# Mutations in a nanobody designed against a DUF6265 protein

The starting design was a 123-residue nanobody (VHH) that lay across several strands and adjoining loops of its target, a DUF6265 domain-containing protein from Pseudomonadota. All structures and binding effects described here were computed, and none was tested experimentally.

Target sequence: MGLAGWIIAMALQAGALPSLPAPPSLPCWIEGRWVSEEAEGKWTEENWTGCRAQTMLGTGRGGRADAVTSYEFMRIARNENGDLMFYGSPFGNPAAAFRAVRAGPAEVVFVNPNHTYPQRIRYWMEDGMLLAEASMIDGSKPQAWRYKRVAVK

Starting nanobody: EVQLLESGGGEVQPGGSLRLSCAASGFISSSDTMSWYRQAPGKQREWVSTILFVDFTYYAESVKGRFTISRDNAKNTLYLQMSSLRAEDTAVYYCAKRVLLRKGGTIRVEFYWGQGTLVTVKP

Predicted complex (target, then binder):
């Protein structure tokens, strides 16, 4: 076993280490203008850009009839370590950061177990509808929305 | 309907260990949230631990470092490994599963609970 054989054996042994999971993909399927069904005059919307430069920008707003009662600026991007993150800035306040723990072709889950509320944010697709949920880490105190995609006019 | 059945409770000395199991009689999706709660006599039920999927675990501060939650999807079973038990860990321990249900375009959250298993840590 010459020097080359020793190097090959070291490389093969190093290559036998468990591989890291692939980094989660950006949830580009969230792109669009999304409007909830109205209930008792209440409405909620989310608007998301597509994926560009590993970033999606979003806005959320809620209202009653002709009045906007809440708004939020959002982005989905990677931090310096490559983690997929959701940043939410309700009313433009400093952003709360949530790390993705699941990202698939029709579902993404972000968590921050140290945040007061929410601690968990989930987006997923069913039947062409975008669903969103905010909750505590155990799924308690849920708020959920079901959105239809609408054309941008 | 999902049914949850806890087992593994009993009496133990301080510093001892127990492993609780929660067998589910229905399908458990990897996206379901599974948790342990406990209720000591005369107190409100309190959260103990949650597992998301199979890898992401979260603990109440009072049990962190002493309790380990895990699940075995092939057996539809949730576990709580308890160690370094203390008198204040005495409680009925409940397994819970949180699911989202769709009903006519409305999203509803439901919790399913087991009947509990008693853990007694002797003074």
């Amino acid at each position: 076993m010459g020097l080359a054989g020793w190097i090959i054996a070291m490389a093969l042994q190093a290559g036998a280490l468990p591989s890291l999971p692939a980094p989660p993909s950006l949830p580009c399927w969230i792109e669009g203008r999304w409007v909830s069904e109205e209930a008792e005059g209440k409405w909620t919307e989310e608007n998301w850009t597509g994926c560009r430069a590993q970033t999606m920008l979003g806005t959320g707003r809620g209202g009653r009839a002709d009045a906007v009662t809440s708004y939020e600026f959002m982005r989905i991007a990677r931090n310096e370590n490559g983690d997929l993150m959701f940043y939410g800035s309700p009313f433009g306040n400093p952003a709360a950061a949530f790390r993705a723990v699941r990202a698939g072709p029709a579902e993404v889950v972000f968590v921050n177990p140290n945040h007061t509320y929410p601690q968990r944010i989930r987006y997923w697709m069913e039947d062409g509808m975008l669903l969103a949920e905010a909750s505590m880490i155990d799924g308690s105190k849920p708020q959920a929305w079901r959105y239809k995609r609408v054309a941008v006019k | 309907e999902v049914q949850l059945l806890e087992s593994g409770g009993g009496e133990v000395q301080p510093g001892g260990s127990l492993r609780l199991s929660c067998a589910a009689s229905g399908f458990i999706s990897s996206s379901d949230t599974m948790s342990w709660y406990r209720q000591a006599p005369g107190k409100q039920r309190e959260w103990v631990s949650t597992i998301l999927f199979v890898d992401f675990t979260y603990y109440a501060e009072s049990v962190k470092g002493r309790f380990t939650i895990s699940r075995d999807n092939a057996k539809n079973t949730l576990y709580l490994q308890m160690s370094s038990l203390r008198a204040e860990d005495t409680a009925v321990y409940y397994c819970a599963k949180r699911v989202l249900l769709r009903k006519g375009g409305t999203i509803r959250v439901e919790f399913y609970w087991g009947q509990g298993t008693l853990v007694t840590v002797k003074p």

Numbering is sequential along each chain and follows no antibody scheme. Binder Thr33, Tyr37, Trp47 and Thr50 surrounded target Asp138, while CDR2 covered target Val101, Val109, Pro113 and Ile137. CDR3 reached from target Gly139 to Trp124 and formed salt bridges with target Glu126 and Glu133. Each round mutated the baseline, the best design so far.

## Round 1: Ser31Asp, Phe56Val, Arg108Thr

In summary, these mutations were a large predicted improvement and became the baseline. In CDR1, Ser31 had only grazed target Glu107, whereas Asp31 formed a salt bridge with target Arg120. CDR2 position 56 stayed against target Val101, although binder Phe53 lost that contact, and CDR3 position 108 had no steady partner. The new charge pair plausibly helped, but no mutation was isolated.

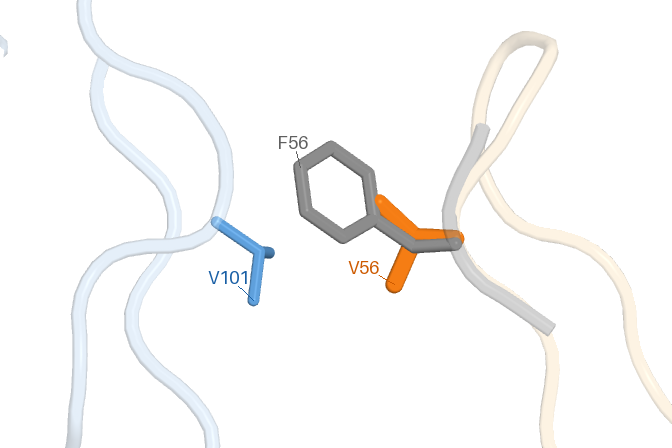
Phe56Val beside target Val101, with the old binder overlaid on the new pose (old side chain gray, new orange, target residues blue). Dashes in these pictures mark polar contacts in a single prediction; the text follows the consensus of the predictions, so the two can differ.

## Round 2: Asp31Gly, Phe53Leu, Val109Leu

This set appeared to compromise predicted binding severely, and the variant could not be placed reliably. Glycine removed the charge paired with target Arg120. Leucines replaced the CDR2 ring lying on target Arg102 and Val109 and the CDR3 valine on target Pro142, possibly spoiling both fits.

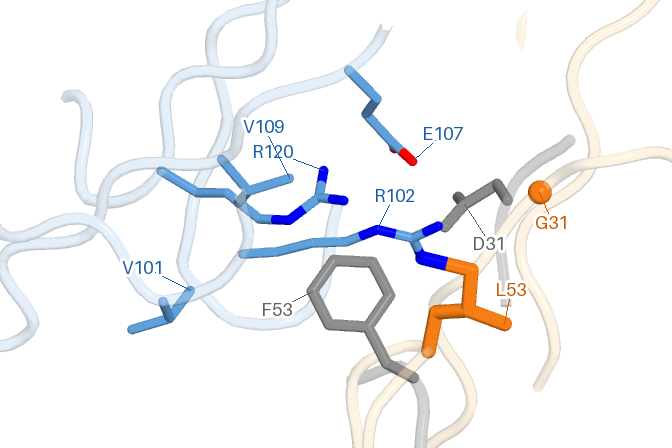
Phe53Leu and Asp31Gly with target Val101, Arg102, Glu107, Val109 and Arg120.

## Round 3: Ser35Arg, Leu52Ile, Ile107Gly

Modeling suggested much looser binding than the baseline, with no dependable pose. Arginine may have crowded target Asp138, which CDR1 Ser35 had just brushed. Isoleucine altered the CDR2 shape against target Arg120, and glycine removed the CDR3 side chain covering target Leu131 and Ala144.

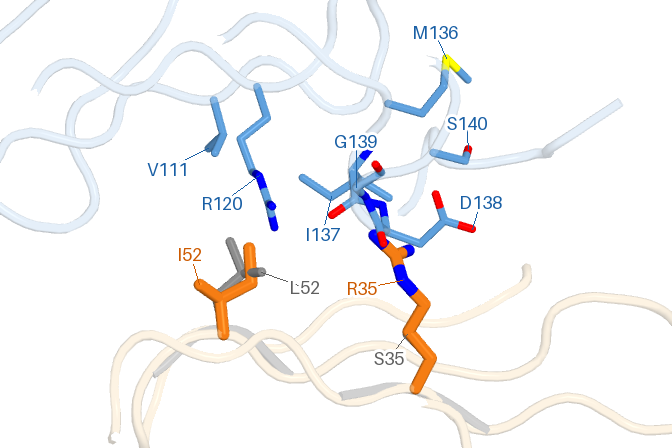
Leu52Ile and Ser35Arg, overlaid on the earlier pose, near target Arg120, Ile137 and Asp138.

## Round 4: Phe111Asn

Phe111Asn was a large predicted setback. The CDR3 ring had rested on target Gly139 and Ser140, and without it the binder's position was uncertain. A small polar amide probably could not replace a broad, flat surface against this loop.

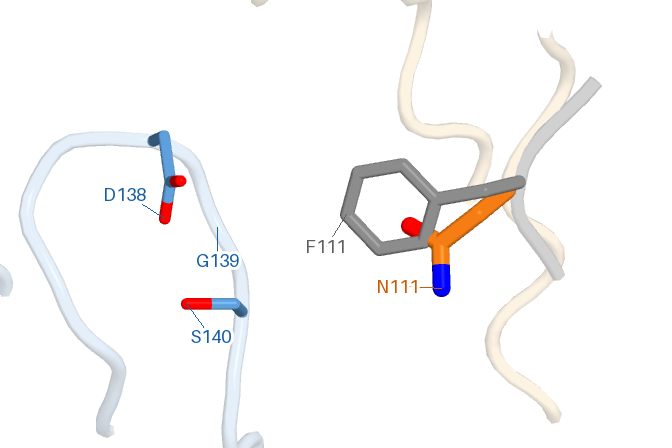
Phe111Asn with target Asp138, Gly139 and Ser140.

## Round 5: Leu101Asp

Leu101Asp appeared neutral for predicted binding and was not kept. Neither residue at this CDR3 position held a steady target contact, which may explain why the added charge was tolerated.

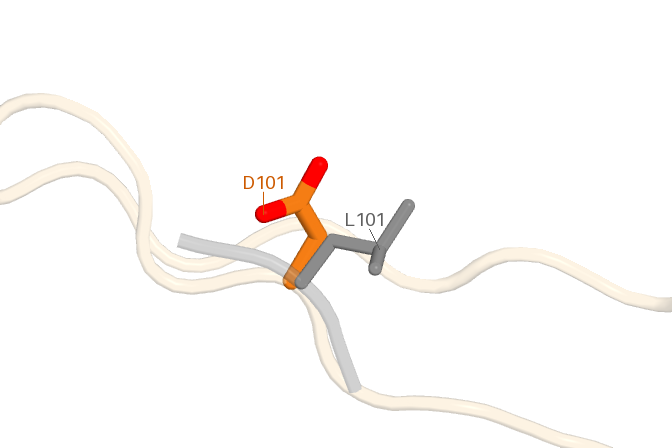
Leu101Asp, with no target residue near enough to draw.

## Round 6: Leu100His

The modeled complex suggested that Leu100His loosened binding. Histidine preserved CDR3 packing against target Trp124 and added a hydrogen bond to target Glu133, but binder Ile107 lost contact with target Ala144. The new bond may not have repaid that loss or the cost of partly burying a polar ring.

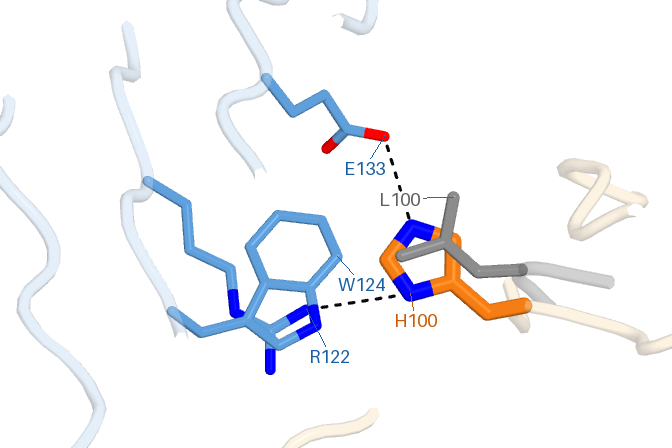
Leu100His with target Arg122, Trp124 and Glu133.

## Round 7: Asp31Tyr

The prediction for Asp31Tyr was a large setback, with no well-defined complex. A bulky neutral ring could not reproduce the salt bridge to target Arg120, so lost charge, added size or both may have been responsible.

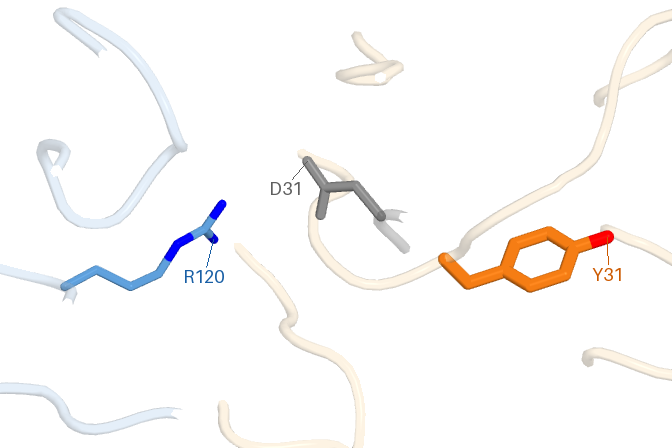
Asp31Tyr, overlaid on the earlier pose, beside target Arg120.

## Round 8: Asp31Asn, Arg98Asp, Leu100Tyr

These mutations appeared to weaken computed binding sharply and left the pose unresolved. CDR3 Arg98, although close to target Arg120, had formed a salt bridge with target Glu133 and a hydrogen bond to the target Gly139 backbone. Aspartate would probably repel that glutamate. Asn31 also gave up a salt bridge, and Tyr100 added bulk where leucine had met target Trp124.

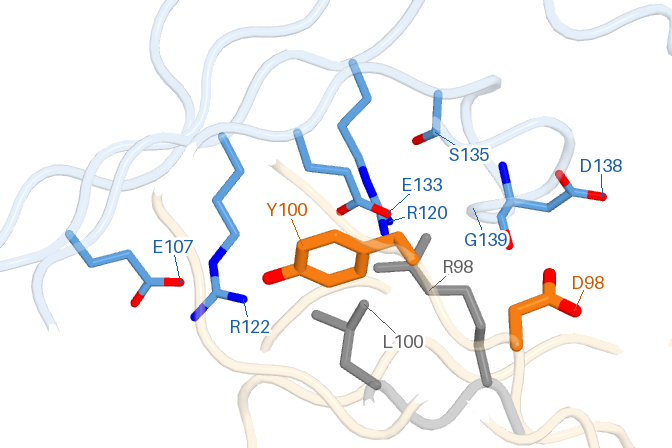
Arg98Asp and Leu100Tyr, overlaid on the earlier pose, near target Arg120, Arg122, Glu133 and Gly139.

## Round 9: Ser30Lys, Arg98Glu, Val109Pro

The model pointed to far looser binding and gave no trustworthy placement. An acid again replaced the partner of target Glu133, while proline may have distorted CDR3 where valine had touched target Pro142. CDR1 Ser30 had lacked a steady contact. Both charge reversals at position 98 came with other mutations, so their share remained uncertain.

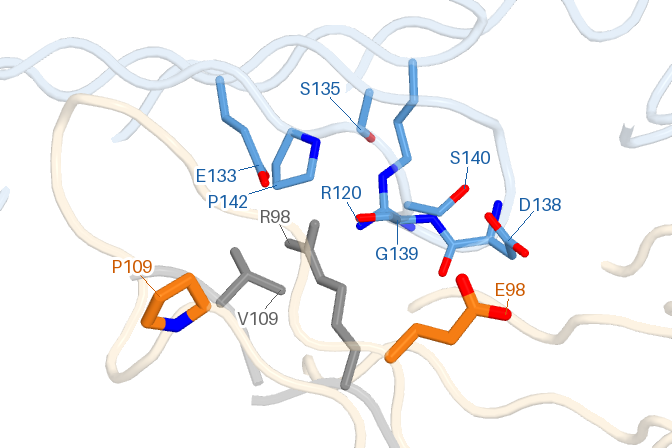
Arg98Glu and Val109Pro, overlaid on the earlier pose, near target Arg120, Glu133, Gly139 and Pro142.

## Round 10: Asp31Tyr, Tyr59Leu

This pair amounted to a large predicted setback, without a reliable pose. CDR2 Tyr59 had made no lasting target contact. Asp31Tyr removed the salt bridge to target Arg120 and had produced a similar result alone.

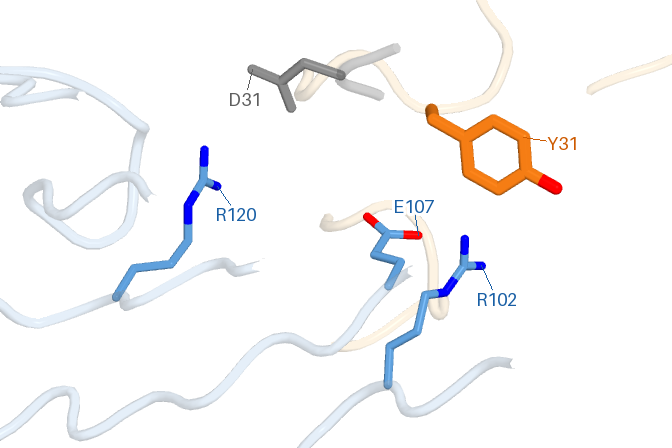
Asp31Tyr, overlaid on the earlier pose, with target Arg102, Glu107 and Arg120.

## Round 11: Tyr58Met

Tyr58Met appeared to impair predicted binding greatly, leaving the docking uncertain. The CDR2 tyrosine had lain against target Pro113 and Ile137. Aromatic rings often stack well on proline, and flexible methionine probably could not supply the same fit.

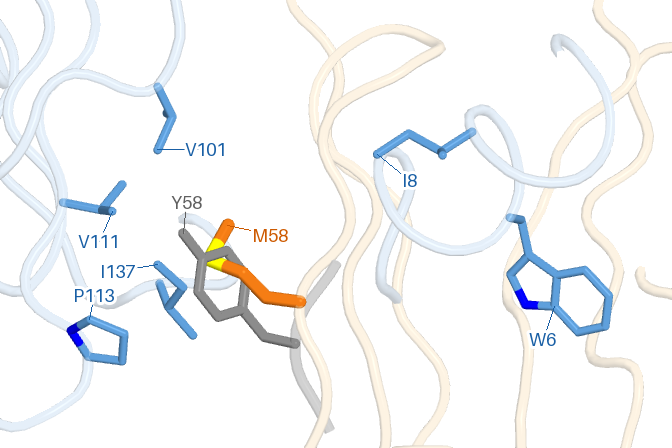
Tyr58Met with target Val101, Val111, Pro113 and Ile137.

## Round 12: Arg102Thr, Lys103Ser

The modeled complex suggested that this CDR3 pair tightened binding, and it joined the round 1 mutations in the baseline. Binder Arg102 had formed a salt bridge with target Glu126 but sat near the like charge of target Arg146. Thr102 instead hydrogen-bonded to target Glu126 and nestled against it and target Leu131, while binder Leu100 regained a starting contact with target Glu133. Position 103 had no steady partner before or after. Less repulsion and closer packing may explain the gain, though the mutations were not separated.

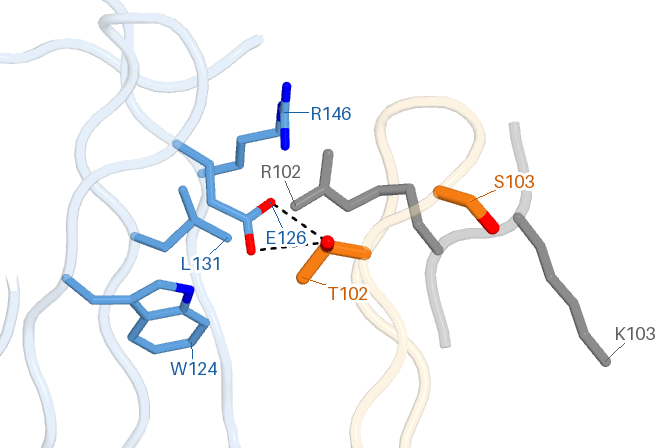
Arg102Thr and Lys103Ser with target Trp124, Glu126, Leu131 and Arg146.

## Round 13: Ser35Thr, Phe53Met, Val109Trp

The computed result was a large setback, with no credible pose. Threonine added a branch beside target Asp138, methionine replaced the ring on target Arg102 and Val109, and tryptophan added considerable bulk at target Pro142. Any of these could have disturbed the fit.

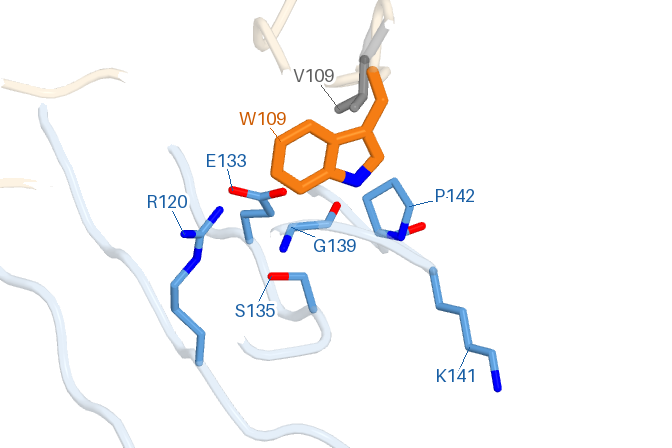
Val109Trp, overlaid on the earlier pose, near target Glu133, Gly139, Lys141 and Pro142.

## Round 14: Asp31Ser, Thr102Arg

These reversions appeared to compromise predicted binding heavily, and no pose was dependable. Arg102 presumably sacrificed threonine's fit against target Glu126 and Leu131. In this baseline, binder Asp31 only skimmed target Arg122, so a lost salt bridge there could not be assumed. The contacts did not fully explain the size of the drop.

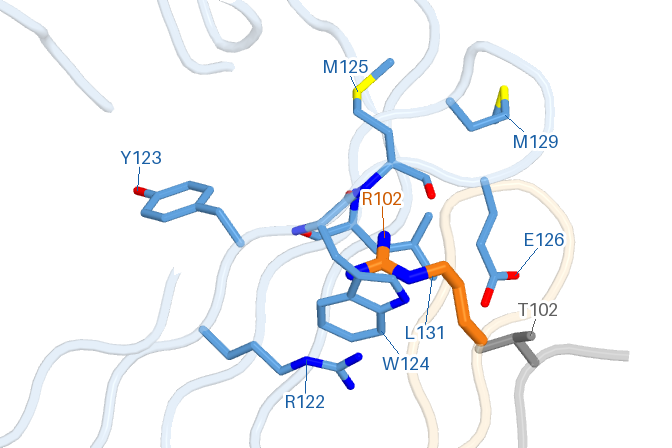
Thr102Arg, overlaid on the earlier pose, near target Trp124, Glu126 and Leu131.

## Round 15: Leu100Thr, Leu101Asp, Thr106Lys

The modeled complex suggested essentially unchanged binding, and these CDR3 mutations were not kept. Thr100 lost leucine's contacts with target Trp124 and Glu133, while positions 101 and 106 remained unengaged. In possible compensation, the binder Gly105 backbone hydrogen-bonded to target Arg146, and binder Ile107 reached target Trp124.

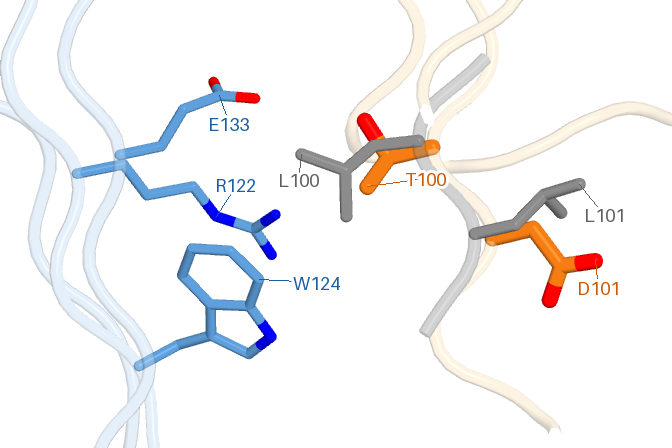
Leu100Thr and Leu101Asp with target Arg122, Trp124 and Glu133.

## Round 16: Val54Glu

Val54Glu was a predicted improvement and entered the baseline. Neither CDR2 residue touched the target steadily, so direct contacts did not explain the gain. Longer-range attraction to target Arg102 was one possibility.

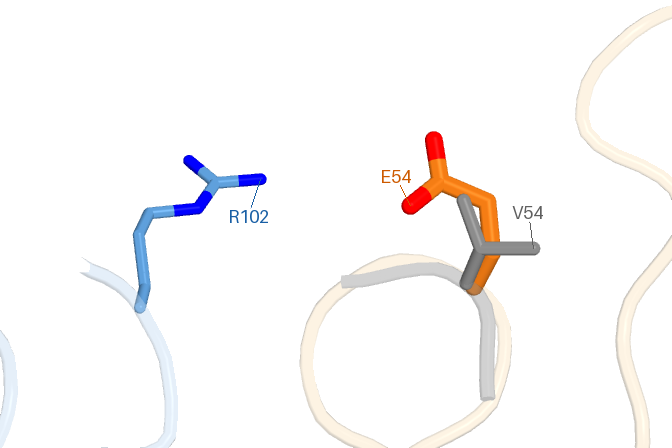
Val54Glu with target Arg102.

## The final design and what the target favors

The best design, from round 16, carried Ser31Asp, Val54Glu, Phe56Val, Arg102Thr, Lys103Ser and Arg108Thr. It was predicted to bind far better than the start, with a confidently modeled interface.

Final nanobody: EVQLLESGGGEVQPGGSLRLSCAASGFISSDDTMSWYRQAPGKQREWVSTILFEDVTYYAESVKGRFTISRDNAKNTLYLQMSSLRAEDTAVYYCAKRVLLTSGGTITVEFYWGQGTLVTVKP

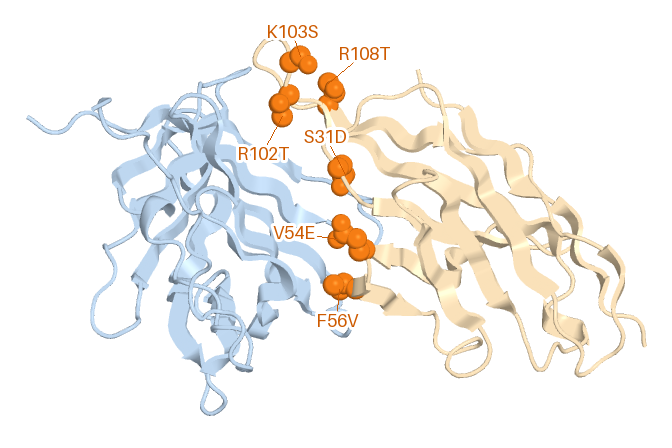
The final complex, with the target pale blue, the binder pale orange and side chains differing from the start as orange spheres.

The predictions favored keeping binder aromatics Tyr58 on target Pro113 and Ile137, and Phe111 on target Gly139 and Ser140. Less directly, they supported binder Arg98 opposite target Glu133 and hydrophobic packing by binder Leu52, Phe53, Ile107 and Val109, all changed only in combinations. Binder Thr33, Tyr37, Trp47 and Thr50 still enclosed target Asp138 but were never varied.

Favored binders also had Asp31 and Glu54 near target arginines, although neither formed a steady salt bridge in the final model, and a small, neutral hydrogen-bonding residue at position 102 beside target Glu126. Binder position 101 tolerated an acid, while position 100 accepted threonine alongside other mutations but fared worse with histidine. The predictions argued against tyrosine at binder position 31, loss of the rings at 58 or 111 and, more tentatively, an acid at 98.